Target, a DUF4279 domain-containing protein from Spirosoma: MFTTWRLTQESPRLDRLATDYKSMSQTSIRVYLSVFGDCFDLTALTTLVGVTPTETGIKGQPIADRRTTYKETYWDLSIGPTESLDLAEVYEALLNKLNGSEEAICQFMSANHLSAKFNIVIYIVNGRTPGIYFNRAFLNSVEMLQAEVDIDTYVT

Starting binder, a 118-residue nanobody (VHH): QVQLVESGGGLVQAGGSLRLSCVVSGSISENNVTGWYRQAPGKQRELVAAIFNDGNIRYVDSVKGRFTISKDNAKKTVYLQMNSLKPEDTADYFCNLLNLGAGATTVWGQGTQVTVSS

Backbone model:
């Protein structure tokens, strides 16, 4: 079952970020929550959150058009890319989709030994950069999920 | 072992109503979530609604105001009342149950078909 794998690719998330980078015409922001670990029931987490994830992967499954397998099981809920210089506009949209499910997510993560990360991806076009600040609502969500925050910038 | 059996599907005209039932048998933990999913031909299974043991409820936007999820704990039954049905609601409807304890897994029913004609 390896006919779809290719030697040249290691991470589908990184490849998708690179594809977004080449397509941006104005400064844009993507924010996504990733819940990840070795093994957990992705449908169970979807039911718990009450929102269909933007993307998932299962550790050990083949990645289409690549020679590698997923290195972890993950459940991603993404907003954007959105043309904006206002970071909070984008992460507040993500928090609204979560609609207060952070405590339930945290309990599920503890039971399944999972981790959470908020990922902020900024596609900078023509030197127009957003301010980076985190309001109380976002910081409370990060705390409740015991999440890390990762910011990636791509300059064109 | 926990088992789920859906019923109540059928053929209905647009604008009509159906009530789906999901009967749960077996031992159920107190900390659970029950969800309704649907799958149209050639499409991925998608969440429709979920009800938590504590009474919290979630709906996807496309069904808000038209669908109502509820439960009857005495009958171990979760309902999906579907009103103002549209042809786009045509799908196989599945219920699931999630226990939130350690090693959480989902149990699925076999599904019930809903067909909405225009």
């Amino acid at each position: 079952m390896f006919t779809t794998w290719r030697l040249t690719q290691e991470s589908p998330r990184l490849d998708r970020l690179a594809t977004d980078y080449k397509s941006m015409s104005q400064t844009s922001i993507r924010v996504y929550l990733s819940v990840f670990g070795d093994c957990f029931d992705l449908t169970a987490l979807t039911t718990l959150v009450g929102v269909t994830p933007t993307e998932t992967g299962i550790k050990g499954q083949p990645i289409a058009d690549r020679r590698t397998t997923y290195k972890e099981t993950y459940w991603d809920l993404s907003i954007g890319p959105t043309e904006s210089l206002d970071l909070a506009e984008v992460y507040e949209a993500l928090l609204n989709k979560l609609n207060g499910s952070e405590e339930a997510i945290c309990q599920f993560m503890s039971a399944n030994h999972l981790s959470a990360k908020f990922n902020i991806v900024i596609y900078i076009v023509n030197g127009r950069t957003p301010g980076i600040y985190f309001n109380r609502a976002f910081l409370n969500s990060v705390e409740m999920l015991q999440a890390e925050v990762d910011i990636d910038t791509y300059v064109t | 072992q926990v088992q789920l059996v859906e019923s109540g599907g059928g053929l209905v005209q647009a604008g009509g109503s159906l009530r789906l039932s999901c009967v749960v048998s077996g031992s159920i933990s107190e900390n659970n979530v029950t969800g309704w999913y649907r799958q149209a031909p050639g499409k991925q299974r998608e969440l429709v609604a979920a009800i938590f043991n504590d009474g919290n409820i979630r709906y996807v936007d496309s069904v808000k105001g038209r669908f109502t999820i509820s439960k009857d704990n005495a009958k171990k039954t979760v309902y999906l009342q579907m009103n103002s049905l549209k042809p786009e609601d045509t799908a196989d409807y599945f219920c699931n149950l999630l226990n939130l304890g350690a090693g959480a897994t989902t149990v699925w029913g076999q599904g019930t078909q809903v067909t909405v004609s225009s």

The target site comprised helical residues within Thr43–Val49 and Lys97–Ala111, together with the loop residues Asp41, Gly50–Thr52, Asn99 and Gly100. Residues were numbered sequentially along each chain, without an antibody numbering scheme. All structures and binding effects were computed rather than measured. The starting binder, which served as the first parent sequence, could not be placed reliably on the target.

## Variant 1: position 98

On a first assessment, changing CDR3 leucine 98 to lysine was predicted to hurt binding. Neither version had a reliable pose, so contacts could not explain the cost of exchanging a hydrophobic side chain for a charged one.

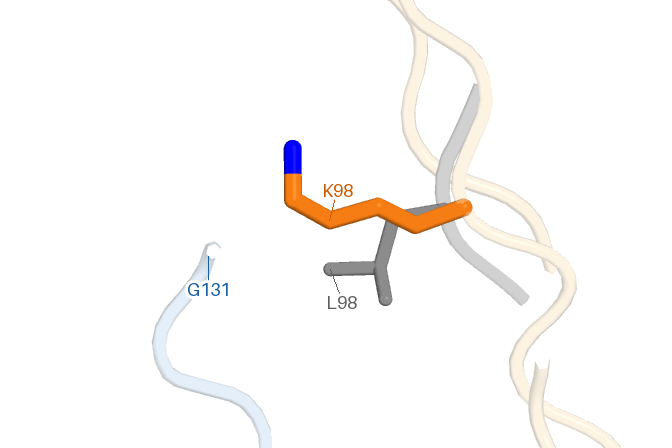
Leucine 98 to lysine with target Gly131, the old binder overlaid on the new pose (old side chain gray, new orange, target residues blue). In every panel, a dashed line is a polar contact in that particular model; a bond that most other predictions lack is treated as absent in the text.

## Variant 2: position 35

According to the structural model, changing CDR1 glycine 35 to serine left binding about the same. The small polar side chain did not establish a defined pose, and the parent sequence was retained.

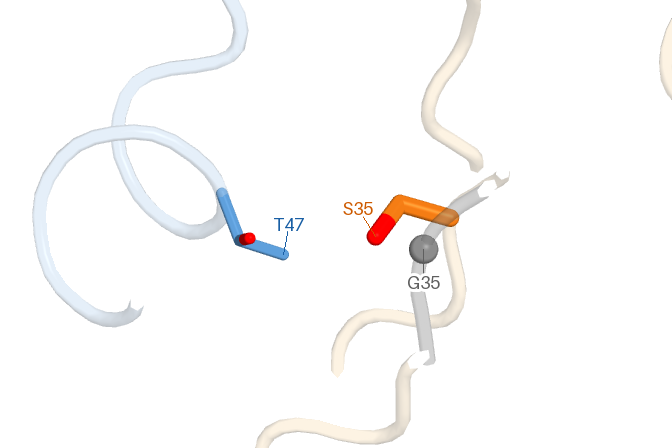
Glycine 35 to serine with target Thr47.

## Variant 3: positions 58 and 103

Changing CDR2 arginine 58 to tyrosine and CDR3 glycine 103 to leucine was expected to weaken binding. The binder's placement remained uncertain, leaving the loss unexplained by contacts.

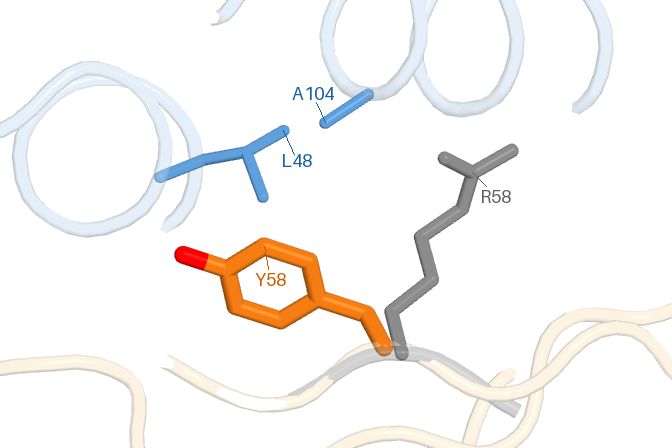
Arginine 58 to tyrosine with target Leu48 and Ala104, the old binder overlaid on the new pose.

## Variant 4: positions 52 and 105

Predicted binding was greatly improved after changing CDR2 phenylalanine 52 to arginine and CDR3 threonine 105 to glutamine. A defined pose emerged, in which binder Arg52 grazed target Leu48, Gly100, Ser101 and Ala104, while binder Gln105 made no persistent contact. Arginine may have suited this partly polar edge better than an aromatic ring, but such light contacts hardly explained the gain, and neither substitution was tested alone. This variant became the parent sequence.

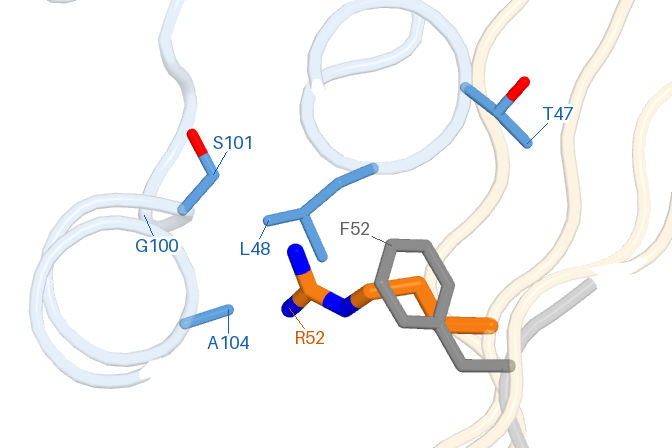
Phenylalanine 52 to arginine with target Thr47, Leu48, Gly100, Ser101 and Ala104.

## Variant 5: position 100

The binder with CDR3 leucine 100 changed to arginine was predicted to underperform the parent sequence. Both side chains rested against target Leu48, and arginine added a hydrogen bond to target Gln107. That bond perhaps failed to repay the cost of bringing a charge beside a hydrophobic surface.

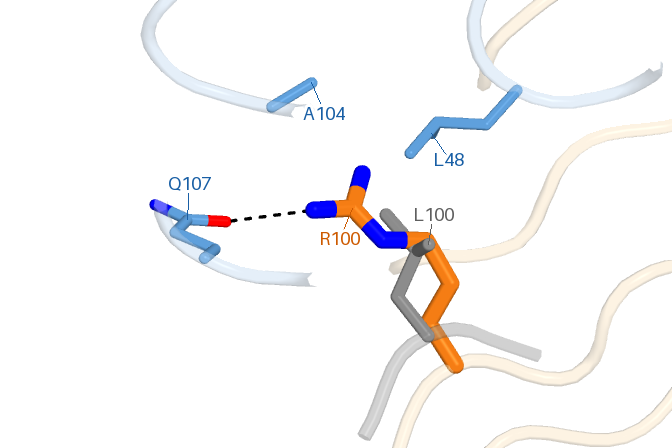
Leucine 100 to arginine with target Leu48, Ala104 and Gln107.

## Variant 6: positions 33 and 98

When CDR1 valine 33 was changed to threonine and CDR3 leucine 98 to arginine, the prediction was severe impairment. Binder Val33 had packed against target Thr47 and Leu48, and binder Leu98 against target Ala44, but the variant had no dependable pose. Both substitutions added polarity at largely nonpolar contacts, so either could have been responsible.

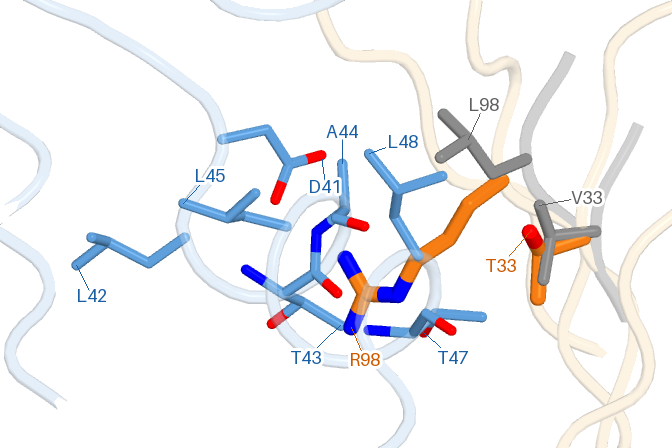
Leucine 98 to arginine and valine 33 to threonine, overlaid on the earlier pose, with target Asp41–Leu45, Thr47 and Leu48.

## Variant 7: positions 35 and 100

Changing CDR1 glycine 35 to proline and CDR3 leucine 100 to isoleucine appeared to hurt modelled binding badly. Binder Gly35 had brushed target Thr47, and binder Leu100 had lain against target Leu48; afterwards, the pose was unresolved. Proline restricts the backbone and isoleucine branches close to it, so either may have disturbed the fit.

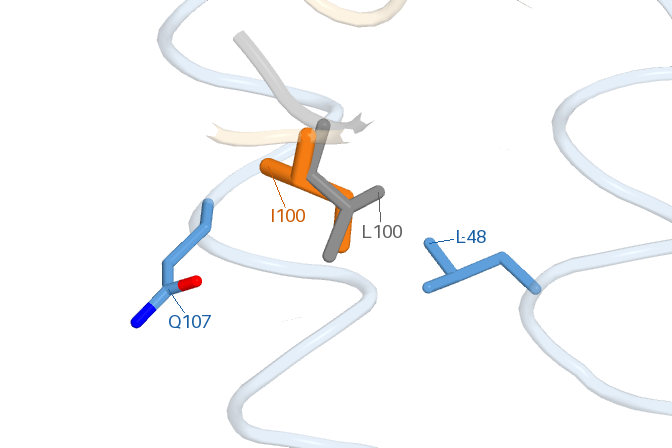
Leucine 100 to isoleucine with target Leu48 and Gln107.

## Variant 8: position 98

According to the structural model, changing CDR3 leucine 98 to aspartate sharply decreased binding. This substitution alone removed the defined pose, in which leucine had packed against target Ala44. Together with the lysine and arginine variants, it suggested that this nonpolar contact tolerated charge of either sign poorly.

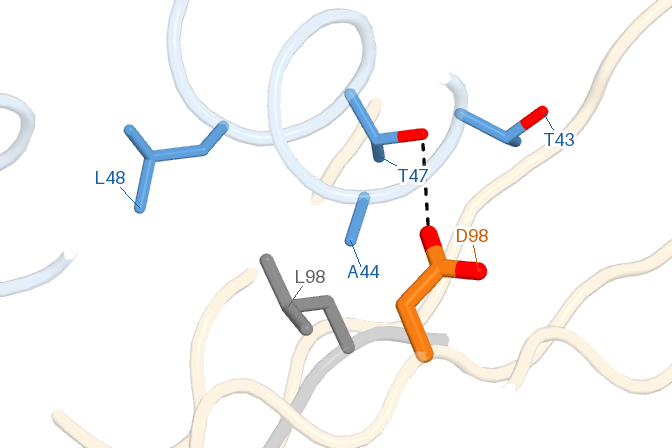
Leucine 98 to aspartate with target Thr43, Ala44, Thr47 and Leu48.

## Variant 9: positions 58 and 102

Changing CDR2 arginine 58 to alanine and CDR3 alanine 102 to arginine was expected to weaken binding greatly. Binder Arg58 had hydrogen-bonded to the backbone of target Val49, Lys97, Leu98 and Asn99 and packed against target Gly50 and Asn99. Binder Ala102 had only skimmed target Ala111. No reliable pose remained, plausibly because alanine's side chain cannot form hydrogen bonds, although the added bulk and charge at 102 could also have contributed.

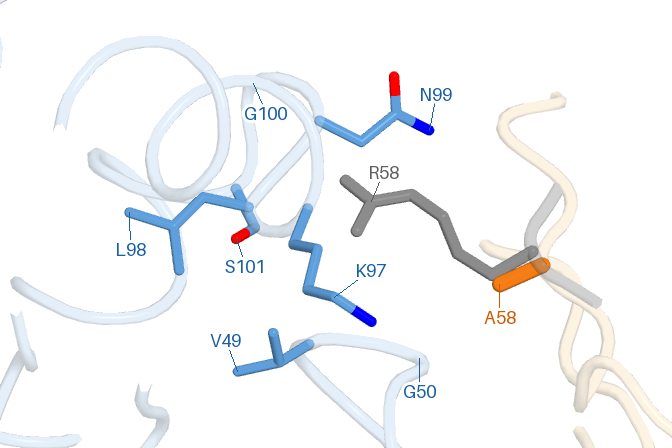
Arginine 58 to alanine with target Val49, Gly50 and Lys97–Ser101.

## Variant 10: positions 58 and 103

Predicted binding was much reduced after changing CDR2 arginine 58 to phenylalanine and CDR3 glycine 103 to threonine. The binder could no longer be placed reliably. Phenylalanine offered bulk without arginine's hydrogen bond donors, while threonine may have stiffened the loop where glycine had lightly touched target Ala111. Their effects could not be separated.

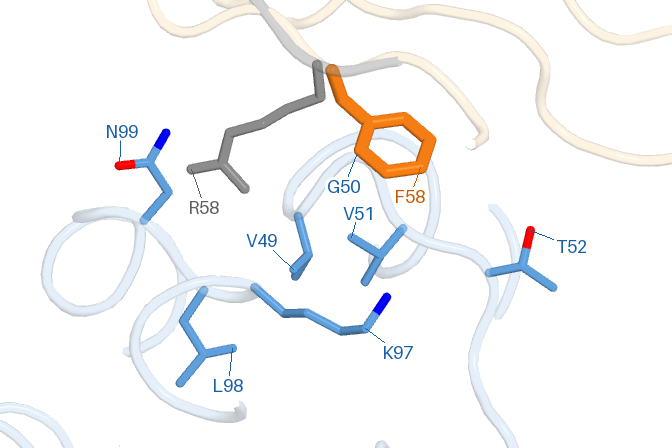
Arginine 58 to phenylalanine, overlaid on the earlier pose, with target Val49–Thr52 and Lys97–Asn99.

## Variant 11: positions 34 and 52

The binder with CDR1 threonine 34 changed to alanine and CDR2 arginine 52 to lysine was predicted to fall short of the parent sequence. Binder Ala34 kept threonine's marginal contact with target Thr47, but binder Lys52 lost arginine's light contacts around target Ser101. New contacts elsewhere did not compensate: binder Tyr37 hydrogen-bonded to the target Thr43 backbone, and binder Leu98 packed against target Leu48. Positive charge alone may have been insufficient at 52, though the substitution at 34 confounded this reading.

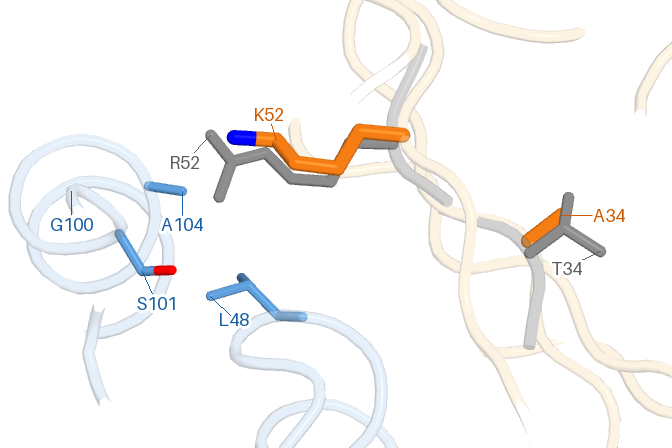
Arginine 52 to lysine and threonine 34 to alanine with target Leu48, Gly100, Ser101 and Ala104.

## Variant 12: positions 35 and 102

When CDR1 glycine 35 was changed to glutamine and CDR3 alanine 102 to lysine, the computed result was a large impairment. The original residues had sat just within reach of target Thr47 and Ala111, respectively, and the variant lacked a trustworthy pose. Either longer side chain may have crowded the interface.

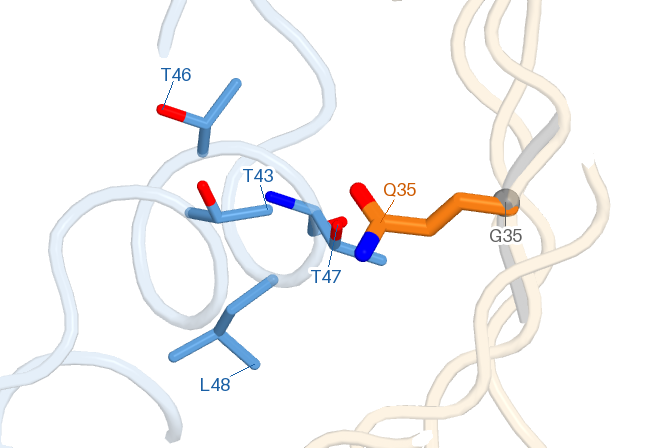
Glycine 35 to glutamine, overlaid on the earlier pose, with target Thr43, Thr46, Thr47 and Leu48.

## Variant 13: positions 35 and 100

Changing CDR1 glycine 35 to threonine and CDR3 leucine 100 to isoleucine seemed highly damaging to modelled binding. The pose that had brought these positions to target Thr47 and Leu48 again became uncertain. Isoleucine was shared with variant 7, but both variants also replaced glycine 35, so neither isolated the cause.

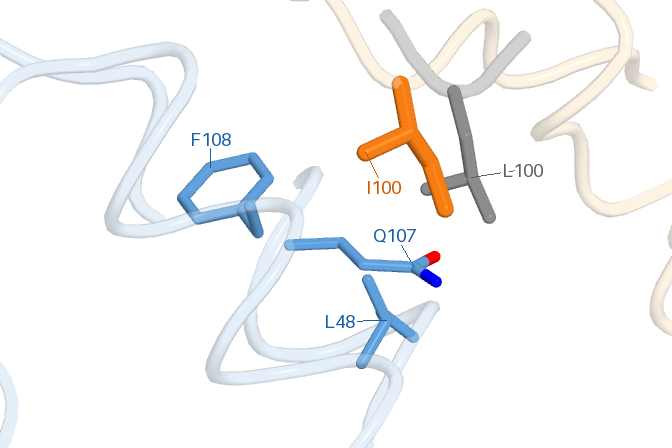
Leucine 100 to isoleucine with target Leu48, Gln107 and Phe108.

## Variant 14: positions 50 and 98

According to the structural model, changing CDR2 alanine 50 to lysine and CDR3 leucine 98 to tyrosine decreased binding drastically. Binder Ala50 had grazed target Thr47 and Gly50, and binder Leu98 had rested on target Ala44. No well-defined pose survived, possibly because there was too little room for one or both of the larger, more polar replacements.

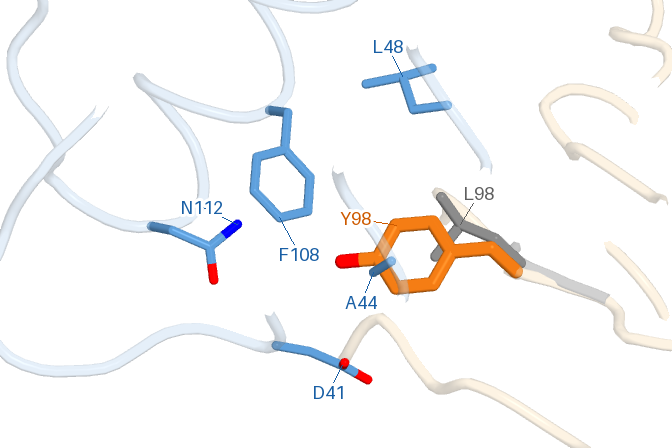
Leucine 98 to tyrosine, overlaid on the earlier pose, with target Asp41, Ala44, Leu48, Phe108 and Asn112.

## Variant 15: position 104

Changing CDR3 alanine 104 to phenylalanine was expected to improve binding. Alanine had packed only against target Phe108, whereas the ring also reached target Gln107 and Ala111. Binder Leu98 additionally gained contact with target Leu48. The aromatic side chain probably covered hydrophobic helix surface that alanine had left exposed. This variant became the parent sequence.

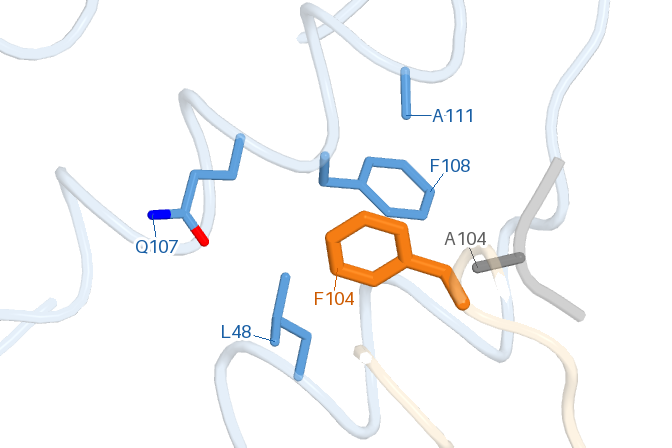
Alanine 104 to phenylalanine with target Leu48, Gln107, Phe108 and Ala111.

## Variant 16: positions 58 and 106

Predicted binding was improved after changing CDR2 arginine 58 to asparagine and CDR3 threonine 106 to serine. Binder Asn58 gave up arginine's backbone hydrogen bonds but kept its packing against target Gly50 and hydrogen-bonded to target Asn99. Binder Arg52 now bonded to the backbone of target Val49 and Asn99 and packed against target Ser101. At 106, packing against target Ala44 gave way to a faint contact with target Asp41. The compact amide may have let Arg52 take over part of the former arginine's role, although neither substitution could be credited alone. Both were carried forward.

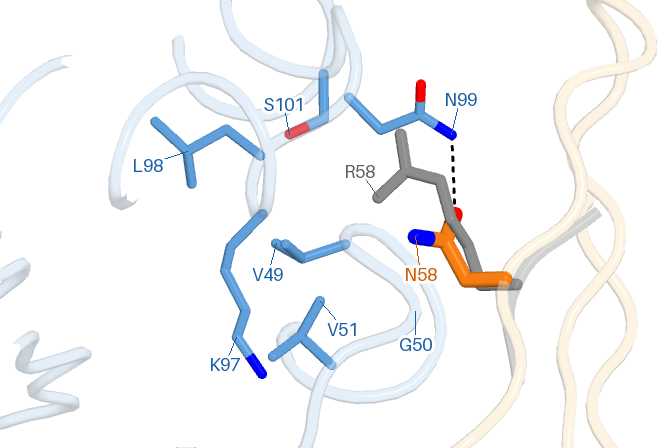
Arginine 58 to asparagine with target Val49–Val51, Lys97–Asn99 and Ser101.

## Final design and target preferences

Variant 16 was the best design overall, with a confidently modelled interface and far better predicted binding than the start. It carried Arg52, Asn58, Phe104, Gln105 and Ser106.

Final binder: QVQLVESGGGLVQAGGSLRLSCVVSGSISENNVTGWYRQAPGKQRELVAAIRNDGNINYVDSVKGRFTISKDNAKKTVYLQMNSLKPEDTADYFCNLLNLGAGFQSVWGQGTQVTVSS

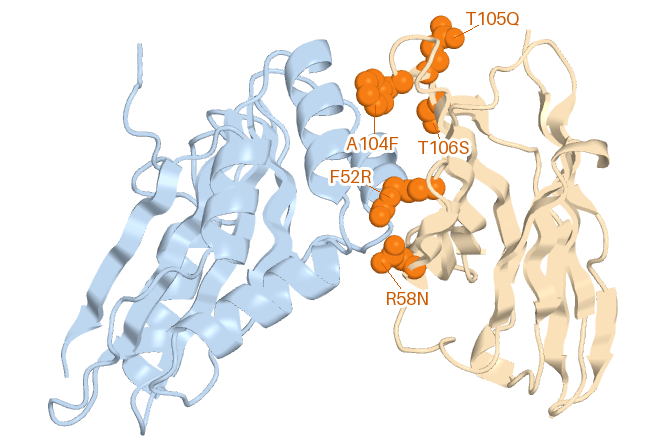
The final complex, with the target pale blue, the binder pale orange and side chains differing from the start as orange spheres.

The predictions favored hydrophobic coverage of target Leu48 and its neighbors by binder Val33, Leu98 and Leu100, extended to target Phe108 by an aromatic ring at 104. Along the target's loops near Val49 and Asn99, they favored hydrogen-bonding side chains: binder Arg52 and Asn58, joined by Asn56. Unvaried binder residues completed the interface. Tyr37 and Asn96 hydrogen-bonded to target Thr47, Tyr37 and Trp108 packed against target Thr43, and Leu47 lay against target Thr46, Gly50 and Val51.

The clearest feature to avoid was charge at binder position 98 or 100, even when it added a hydrogen bond. Evidence from paired substitutions also argued, less firmly, against alanine or aromatic residues at 58, lysine at 52, isoleucine at 100 and polarity at 33, and for keeping positions 35, 50, 102 and 103 small.